The target was the nucleoid-associated protein Rru_A3472: MKNIGQMLKQAQQLQTRMAEVQEELKAMDVSGQSAAGMCVVTLDGKGGVRSIKIDPSLVDPKETEVMEDLIVAAFNDAKAKVDEMVKEKMSELTGGLKLPPGMSLPF

The starting nanobody, numbered sequentially along its chain, was: EVQLVESGGGLVQPGGSLRLSCAASGRTDSVLAMGWFRQAPGKGRELVASILLSKDITYYPDSVEGRFTISRDNAKRMVYLQMNSLRAEDTAVYYCAAERITAGLQVEYYWGQGTQVTVSS

Folding the sequences together gives this model.
Amino acid sequence: MKNIGQMLKQAQQLQTRMAEVQEELKAMDVSGQSAAGMCVVTLDGKGGVRSIKIDPSLVDPKETEVMEDLIVAAFNDAKAKVDEMVKEKMSELTGGLKLPPGMSLPF
Amino acid sequence: EVQLVESGGGLVQPGGSLRLSCAASGRTDSVLAMGWFRQAPGKGRELVASILLSKDITYYPDSVEGRFTISRDNAKRMVYLQMNSLRAEDTAVYYCAAERITAGLQVEYYWGQGTQVTVSS
């Protein structure tokens, strides 16, 4: 166990950087869309919902299921973009380091 | 996969017109919508026109409304962008895009290689 002190220092530095990354993610706006931009969902970098914009031409009381499917698709698109951004930030943060068994980042 | 090929770009004087074409091939039977985007140097891609293929519903941002018109061939394999009253600020690479939605309600995007439009006197 000759480098325990060095590992603890690295863990503390990682924990500080994690808090900074979480604040950055919460401040981001990430948009997903469907129907070629006629339905837009905006999430923050932690997956919180900021807004939904639906073009009035999509609103039809007789076809609510179509509109619902387009909204779900826009959410899924936004979520995929958030997941990719989080994955990239995690890769940069760890620099390719292995985490100790049982340790995970708070994402 | 959907393959998109744009054509019709070029050099035009201010106030002039161009018509861009987009040929779609491959798995086009489930394409829900198509659109045109543009990207000027140092800027992100900006939507300039879109069409929902099932109902021919069109959308335009304010910057091009009244000047640009999106349309399609009845065979659903060609989409066009008619650009009128062109301005220097319309100078950009124009990209055709296609949107599919999977059975699991995931969005898949397909892009062409782009065609350059330059508006200069």
């Amino acid at each position: 166990m000759k480098n325990i002190g060095q590992m603890l220092k690295q863990a503390q530095q990682l924990q500080t950087r994690m808090a900074e990354v979480q604040e950055e993610l919460k401040a981001m706006d990430v948009s997903g869309q469907s129907a070629a931009g006629m339905c837009v969902v905006t999430l923050d970098g932690k997956g919180g919902v900021r807004s939904i914009k639906i073009d009035p031409s999509l609103v039809d009381p007789k076809e609510t299921e179509v509109m619902e499917d387009l909204i779900v698709a826009a959410f899924n698109d936004a979520k995929a973009k958030v997941d990719e951004m989080v994955k990239e930030k995690m890769s940069e943060l760890t620099g390719g380091l292995k985490l100790p068994p049982g340790m995970s980042l708070p994402f | 996969e959907v393959q998109l090929v744009e054509s019709g770009g070029g050099l035009v004087q201010p106030g002039g017109s161009l018509r861009l074409s987009c040929a779609a091939s491959g798995r086009t039977d489930s394409v829900l919508a198509m659109g045109w985007f543009r990207q000027a140097p140092g800027k992100g891609r900006e939507l300039v026109a879109s069409i929902l293929l099932s109902k021919d519903i069109t959308y335009y941002p304010d910057s091009v409304e009244g000047r640009f018109t999106i349309s399609r061939d009845n065979a659903k394999r060609m989409v066009y962008l008619q650009m009128n009253s062109l301005r220097a600020e319309d100078t950009a690479v124009y990209y055709c895009a296609a949107e599919r939605i999977t059975a699991g309600l995931q969005v898949e995007y397909y892009w062409g290689q782009g065609t350059q439009v330059t508006v200069s006197s």

All structures and outcomes described here were computed, not measured in experiments.

The first candidate, Tyr59Leu in the binder's CDR2, ranked better than the starting design and became the template, the design on which further swaps were made. Tyrosine had rested against target Met38, whereas leucine touched both Gly37 and Met38, and binder Leu32 gained a contact with target Ala35. A smaller, nonaromatic side chain probably fitted this target loop more easily than the rigid ring.

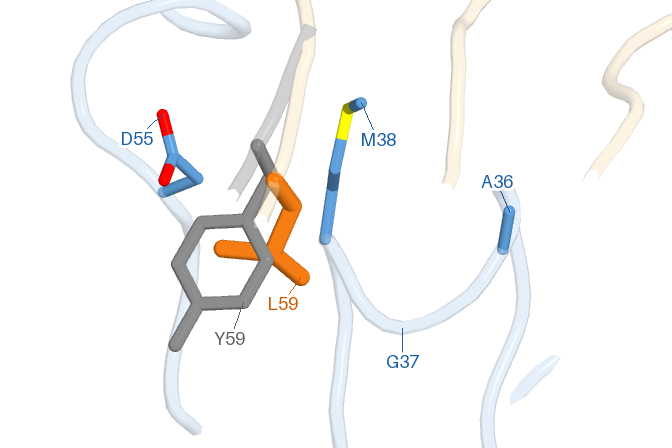
Tyr59Leu near target Gly37 and Met38, with the old side chain in gray, the new one in orange and target residues in blue. These views use one predicted model apiece and draw its polar contacts as dashes; the description keeps to bonds found in a majority of the models.

Lys55His+Leu105His ranked far worse and was dropped. In the template, Lys55 formed a salt bridge with target Asp60, while Leu105 lay against target Asp69 and Val72 and hydrogen-bonded through its backbone to Asn76. No reliable complex emerged for the candidate. Losing the positive charge, the aliphatic packing or both could have been responsible.

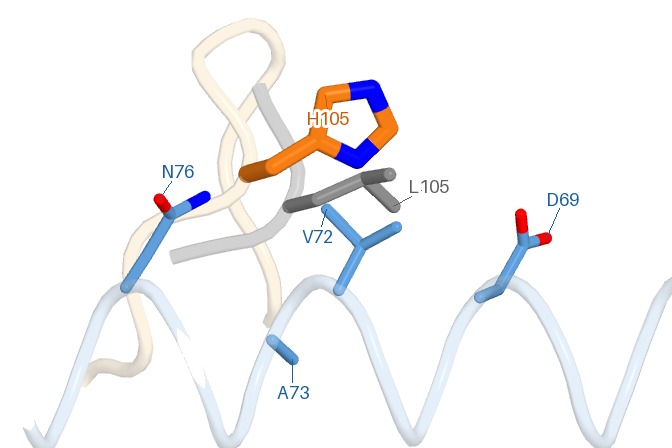
Leu105His beside target Asp69, Val72, Ala73 and Asn76.

Ala33Met, in CDR1, was predicted to be damaging, so alanine stayed. Methionine reached target Ala35 as well as Ala36, and some packing appeared elsewhere. However, binder Ser50 lost its packing and hydrogen bond with target Ala36, and binder Leu32 left target Ala35. The longer side chain may have crowded a closely fitting loop.

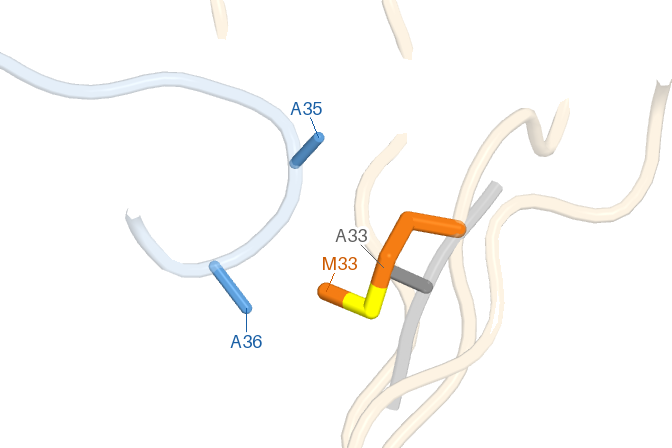
Ala33Met next to target Ala35 and Ala36.

The pair Ile57Trp+Val107His ranked far below the template and was discarded. Ile57 had contacted target Met38 and Ser57, and Val107 had contacted target Ser34 and Ala73. Both compact hydrophobic groups gave way to rings that perhaps did not fit, but the candidate could not be placed with confidence, and neither swap was tested alone.

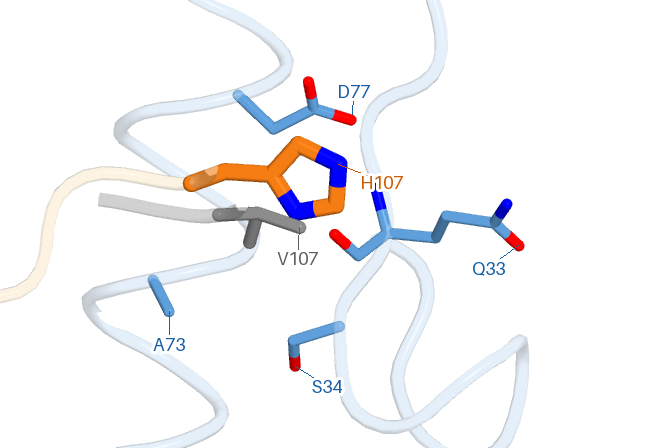
Val107His among target Gln33, Ser34, Ala73 and Asp77.

Thr58Tyr+Leu59Val+Leu105Pro+Tyr109His ranked about level with the template, which was retained. Tyr58 made no lasting contact, and Val59 met target Met38 and Asp55. Pro105 sat against target Val72 and Ala73 and preserved the backbone hydrogen bond to Asn76. His109 hydrogen-bonded to target Asp77, where tyrosine had bonded to Gln33. Binder Ile101 lost target Ala73, so gains and losses may have cancelled.

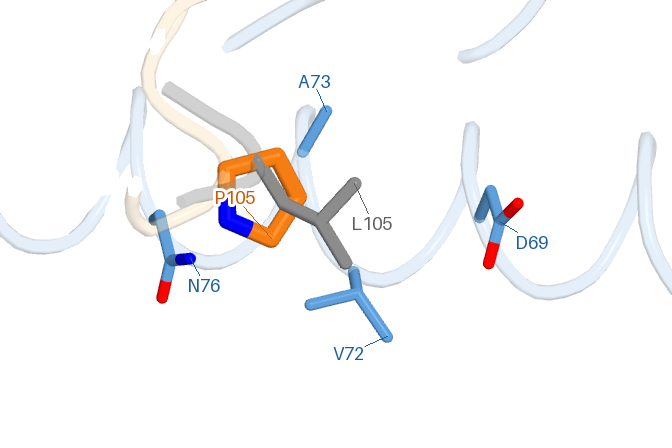
Leu105Pro with target Asp69, Val72, Ala73 and Asn76.

Asp29Phe+Val31Leu+Leu32Asn+Gln106Asp was predicted to be tolerated, without a gain, and was not adopted. Binder positions 29 and 31 had no stable contact before or after. Asn32 and Asp106 only grazed the target, where their predecessors had packed against its Ala35 and Asn76, respectively. Neither packing contact seemed essential.

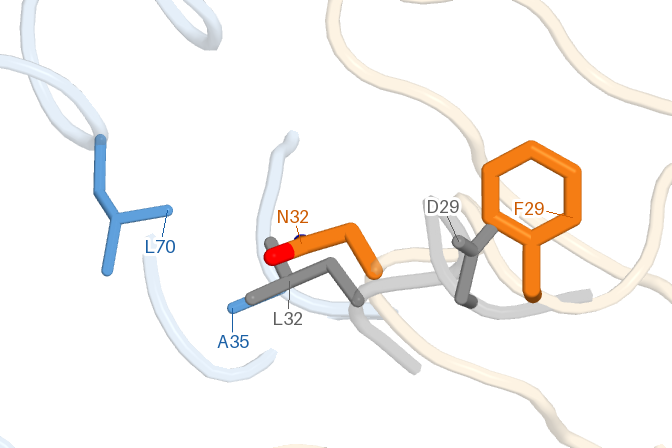
Leu32Asn and Asp29Phe, shown with target Ala35 and Leu70.

The single CDR3 swap Leu105Ile ranked far worse, and leucine remained. Its contacts with target Asp69, Val72 and Asn76 gave way to a model with no dependable binding arrangement. Isoleucine matches leucine in size and is similarly hydrophobic, but it branches at the beta carbon, next to the backbone. That shape may have disturbed the loop where it hydrogen-bonded to target Asn76.

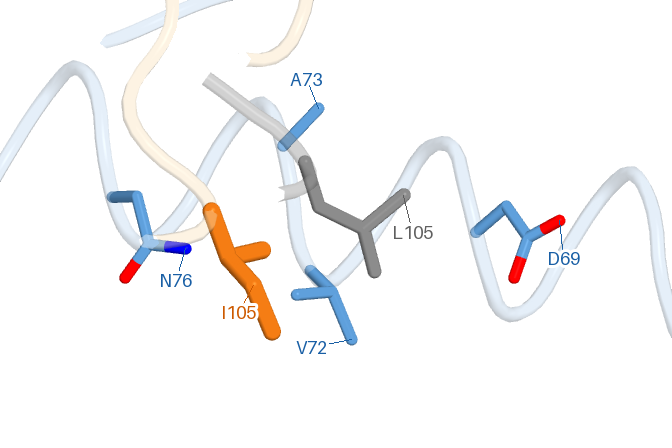
Leu105Ile near target Asp69, Val72, Ala73 and Asn76.

Gly35Ala was predicted to be advantageous and entered the template. The binder's glycine had made no steady contact, while the new methyl group lightly brushed target Ala36, and binder Ala33 picked up target Ala35. Alanine may have filled a small gap or steadied the binder's backbone beneath this loop.

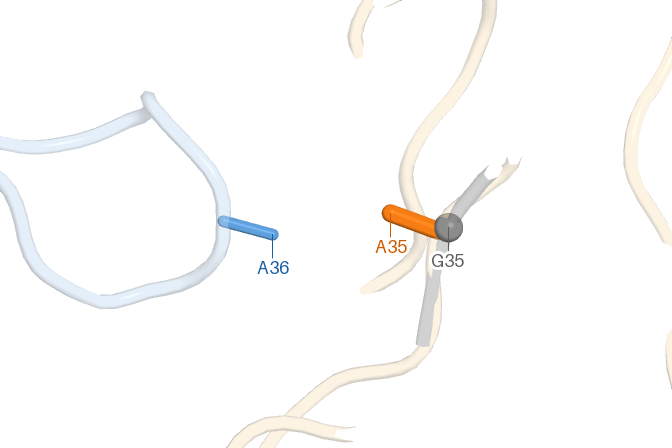
Gly35Ala in the binder, beside target Ala36.

With Leu32Val, the ranking hardly moved and the template stood. The shorter valine gave up leucine's contact with target Ala35, again suggesting that this contact contributed little.

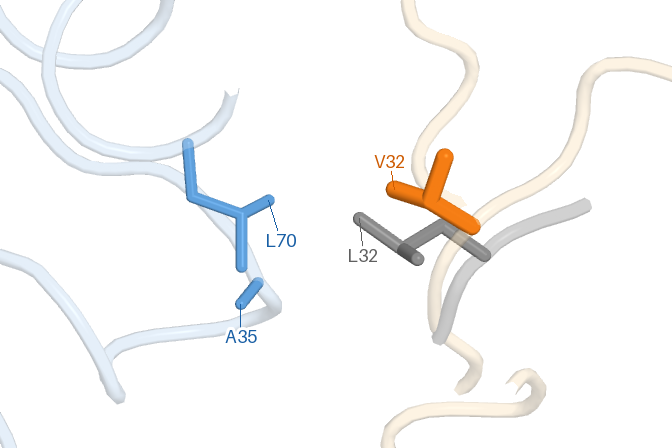
Leu32Val with target Ala35 and Leu70.

Met34Leu+Ile57Gly+Leu105Val+Tyr109Gly was predicted to be severely damaging and was set aside. No trustworthy complex was obtained. The glycines removed side chains that had met target Met38 and Ser57 (from Ile57) and Gln33 (from Tyr109), while Met34 had only skimmed target Ala36. Valine also put a beta branch at binder position 105, so several causes were plausible.

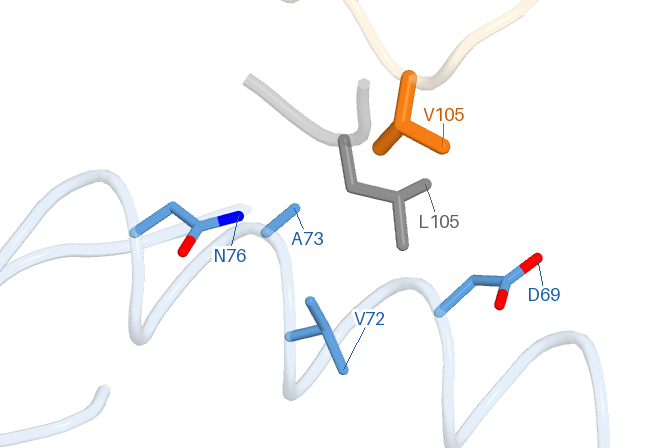
Leu105Val, overlaid on the template's pose, near target Asp69, Val72, Ala73 and Asn76.

Leu105Tyr ranked worse and was not kept. Tyrosine preserved the packing against target Asp69 and Val72 and the backbone hydrogen bond to Asn76, but the neighbouring binder residue Gln106 lost its contact with Asn76. The site apparently accommodated the larger ring at some cost to the local fit.

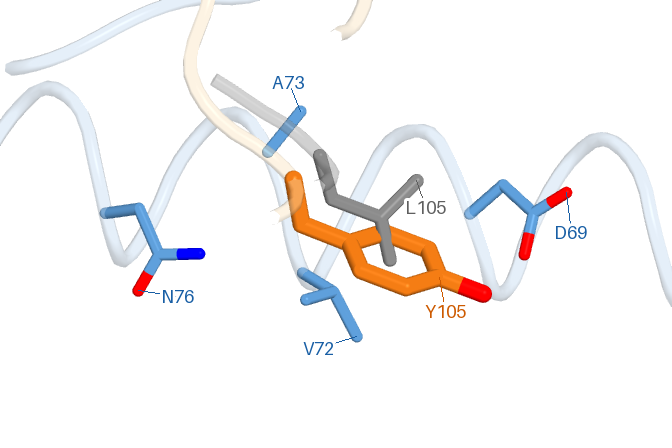
Leu105Tyr alongside target Asp69, Val72, Ala73 and Asn76.

Leu32Asn+Gly104Arg ranked better, and both swaps were carried forward. Asn32 had only glancing contact with target Ala35 and Leu70, and Arg104, like the glycine before it, scarcely reached target Asn76. Elsewhere, binder Leu52 gained target Ala35 and Leu105 gained target Ala73, while Val107 lost target Ser34. The benefit may have come from a resettling of the loops, and it could not be assigned to either swap.

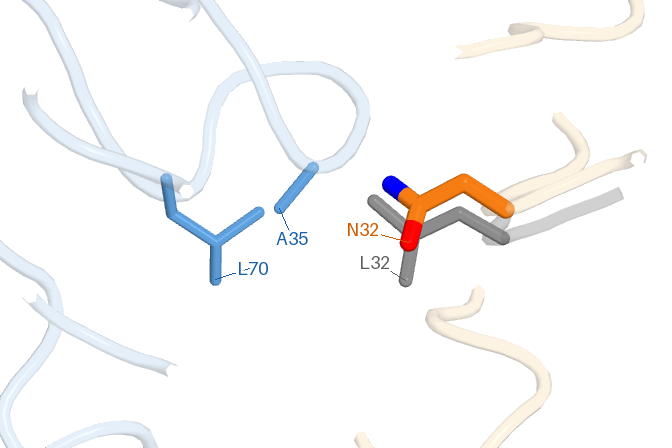
Leu32Asn near target Ala35 and Leu70.

Next, Ser30Ile+Met34Val+Ala103Pro+Gln106Tyr was predicted to be advantageous and became the template. Binder positions 30 and 103 still made no stable contact, and position 34 still only grazed target Ala36. Tyr106 lay against target Asn76 as glutamine had, and binder Val107 regained target Ser34. Proline might have stiffened CDR3, but the contacts did little to explain the gain or single out a swap.

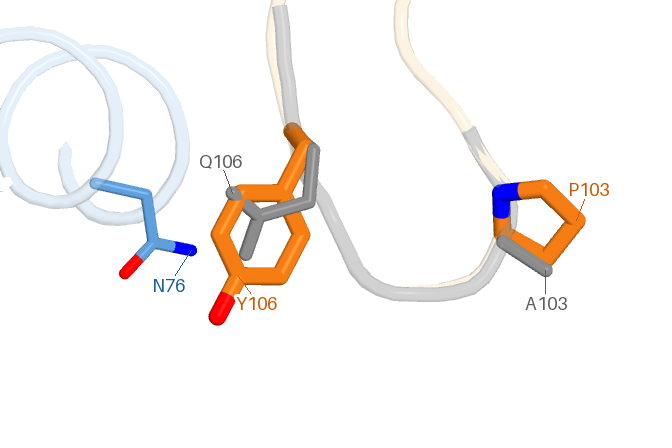
Gln106Tyr and Ala103Pro, shown with target Asn76.

Ser50Arg+Tyr106Phe ranked worse, leaving the template unchanged. Arg50 kept the hydrogen bond to the backbone of target Ala36 and extended to Met38, while binder Leu59 shifted from target Gly37 to Asp55. Phe106 still touched target Asn76. Crowding by arginine was a reasonable explanation, although the loss of tyrosine's hydroxyl could not be excluded.

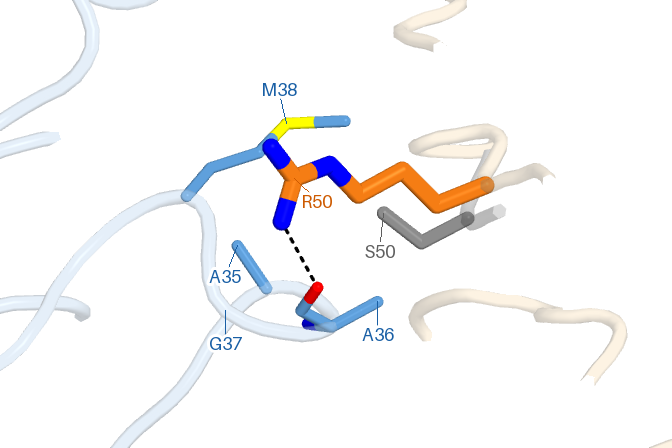
Ser50Arg beside target Ala35, Ala36, Gly37 and Met38.

Tyr106His was predicted to be tolerated, ranking about the same, and tyrosine stayed. Histidine leaned on target Asn76 just as tyrosine had, suggesting that this contact did not depend on one particular ring.

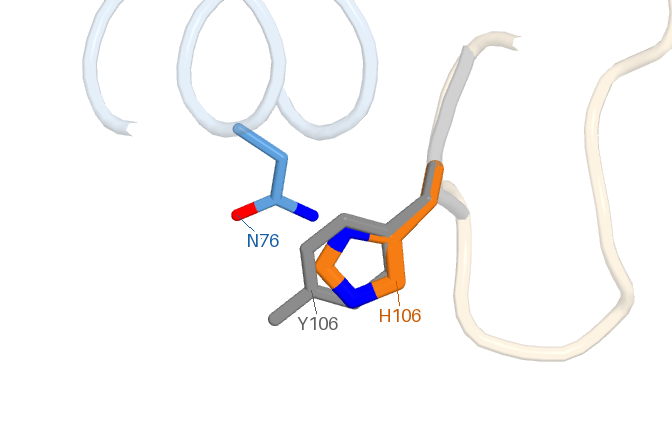
Tyr106His next to target Asn76.

Lys55Met+Ile101Phe+Leu105Val+Val107Ile ranked far worse and went no further. Met55 exchanged salt bridges with target Asp60 and Glu63 for packing against Glu63 and Val66. Phe101 spread from target Ala73 onto Asp69 and Leu70, while Val105 lost target Asp69, Ile107 lost target Asp77, and binder Tyr109 lost its hydrogen bond to target Gln33. The added hydrophobic contact apparently did not make up for the lost polar interactions or the beta branch at position 105, though their effects could not be separated.

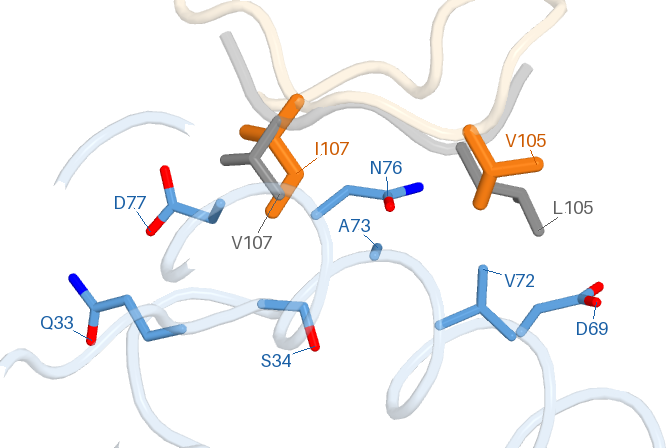
Leu105Val and Val107Ile among target Ser34, Asp69, Val72, Ala73, Asn76 and Asp77.

Leu59Arg ranked on a par with the template and did not replace it. Arginine kept leucine's contact with target Met38, hydrogen-bonded to the backbone of Gly37 and formed a salt bridge with Asp55. The cost of ordering a long, charged side chain and stripping away its water may have offset these new interactions.

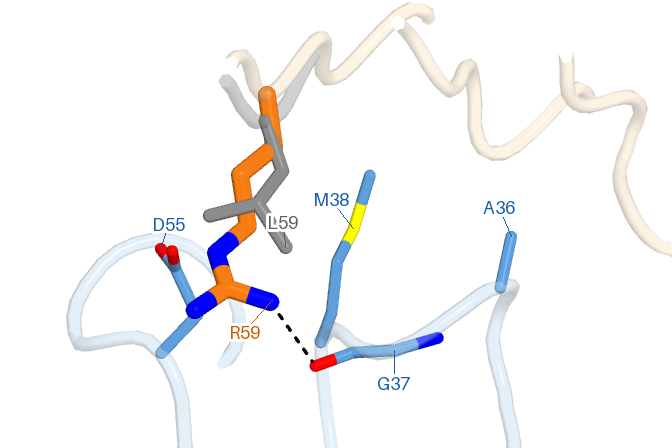
Leu59Arg with target Gly37, Met38 and Asp55.

Ser50Pro was predicted to be strongly damaging and was rejected. Proline touched target Ala36 and Met38 but lacked serine's hydrogen bond to the Ala36 backbone, and binder Leu59 lost target Gly37. The missing bond probably mattered, and proline may also have distorted the binder's strand.

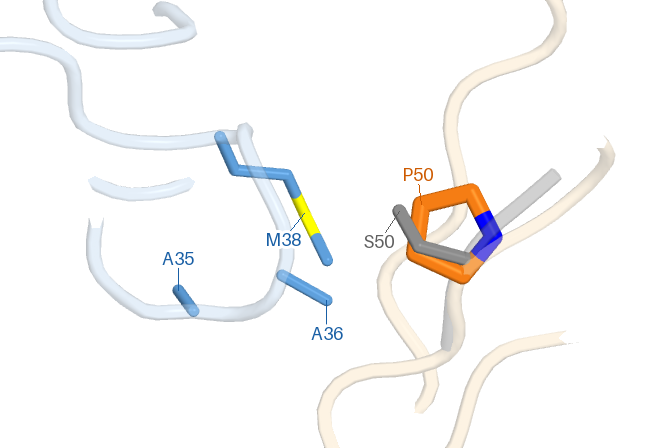
Ser50Pro near target Ala35, Ala36 and Met38.

The best design overall carried Ser30Ile+Leu32Asn+Met34Val+Gly35Ala+Tyr59Leu+Ala103Pro+Gly104Arg+Gln106Tyr. It ranked far better than the start, and its interface was predicted with moderate confidence.

Its sequence was: EVQLVESGGGLVQPGGSLRLSCAASGRTDIVNAVAWFRQAPGKGRELVASILLSKDITLYPDSVEGRFTISRDNAKRMVYLQMNSLRAEDTAVYYCAAERITPRLYVEYYWGQGTQVTVSS

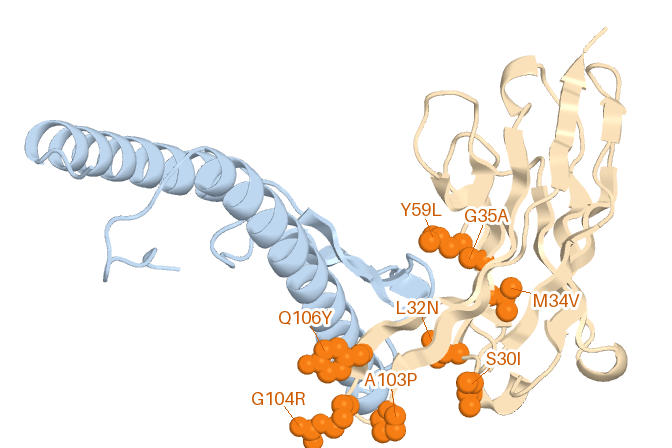
The whole final complex, with the target in pale blue, the binder in pale orange and side chains that differ from the start as orange spheres.

The predictions favored a binder that fitted closely around the target's Ala35 to Met38 loop. That meant small residues at binder positions 33, 35 and 50, with Ser50 and Glu99 hydrogen-bonding to the loop's backbone. Aliphatic Leu52, Ile57 and Leu59 surrounded target Met38, although arginine also served at position 59. Nearby, the binder's positively charged Lys55 paired with target Asp60 and Glu63.

On the target helix spanning Asp69 to Asp77, the favored design used aliphatic Ile101, Leu105 and Val107, with Tyr109 hydrogen-bonding to target Gln33 alongside. The evidence was clearest for leucine at position 105, since positions 55, 57, 101, 107 and 109 changed only in combinations, and 52 and 99 never changed. Binder positions 32 and 106 accepted varied side chains. The predictions disfavored beta branching or an aromatic ring at 105, methionine at 33 and proline at 50, and, less certainly, arginine at 50, loss of the charge at 55 and bulky rings at 57 or 107.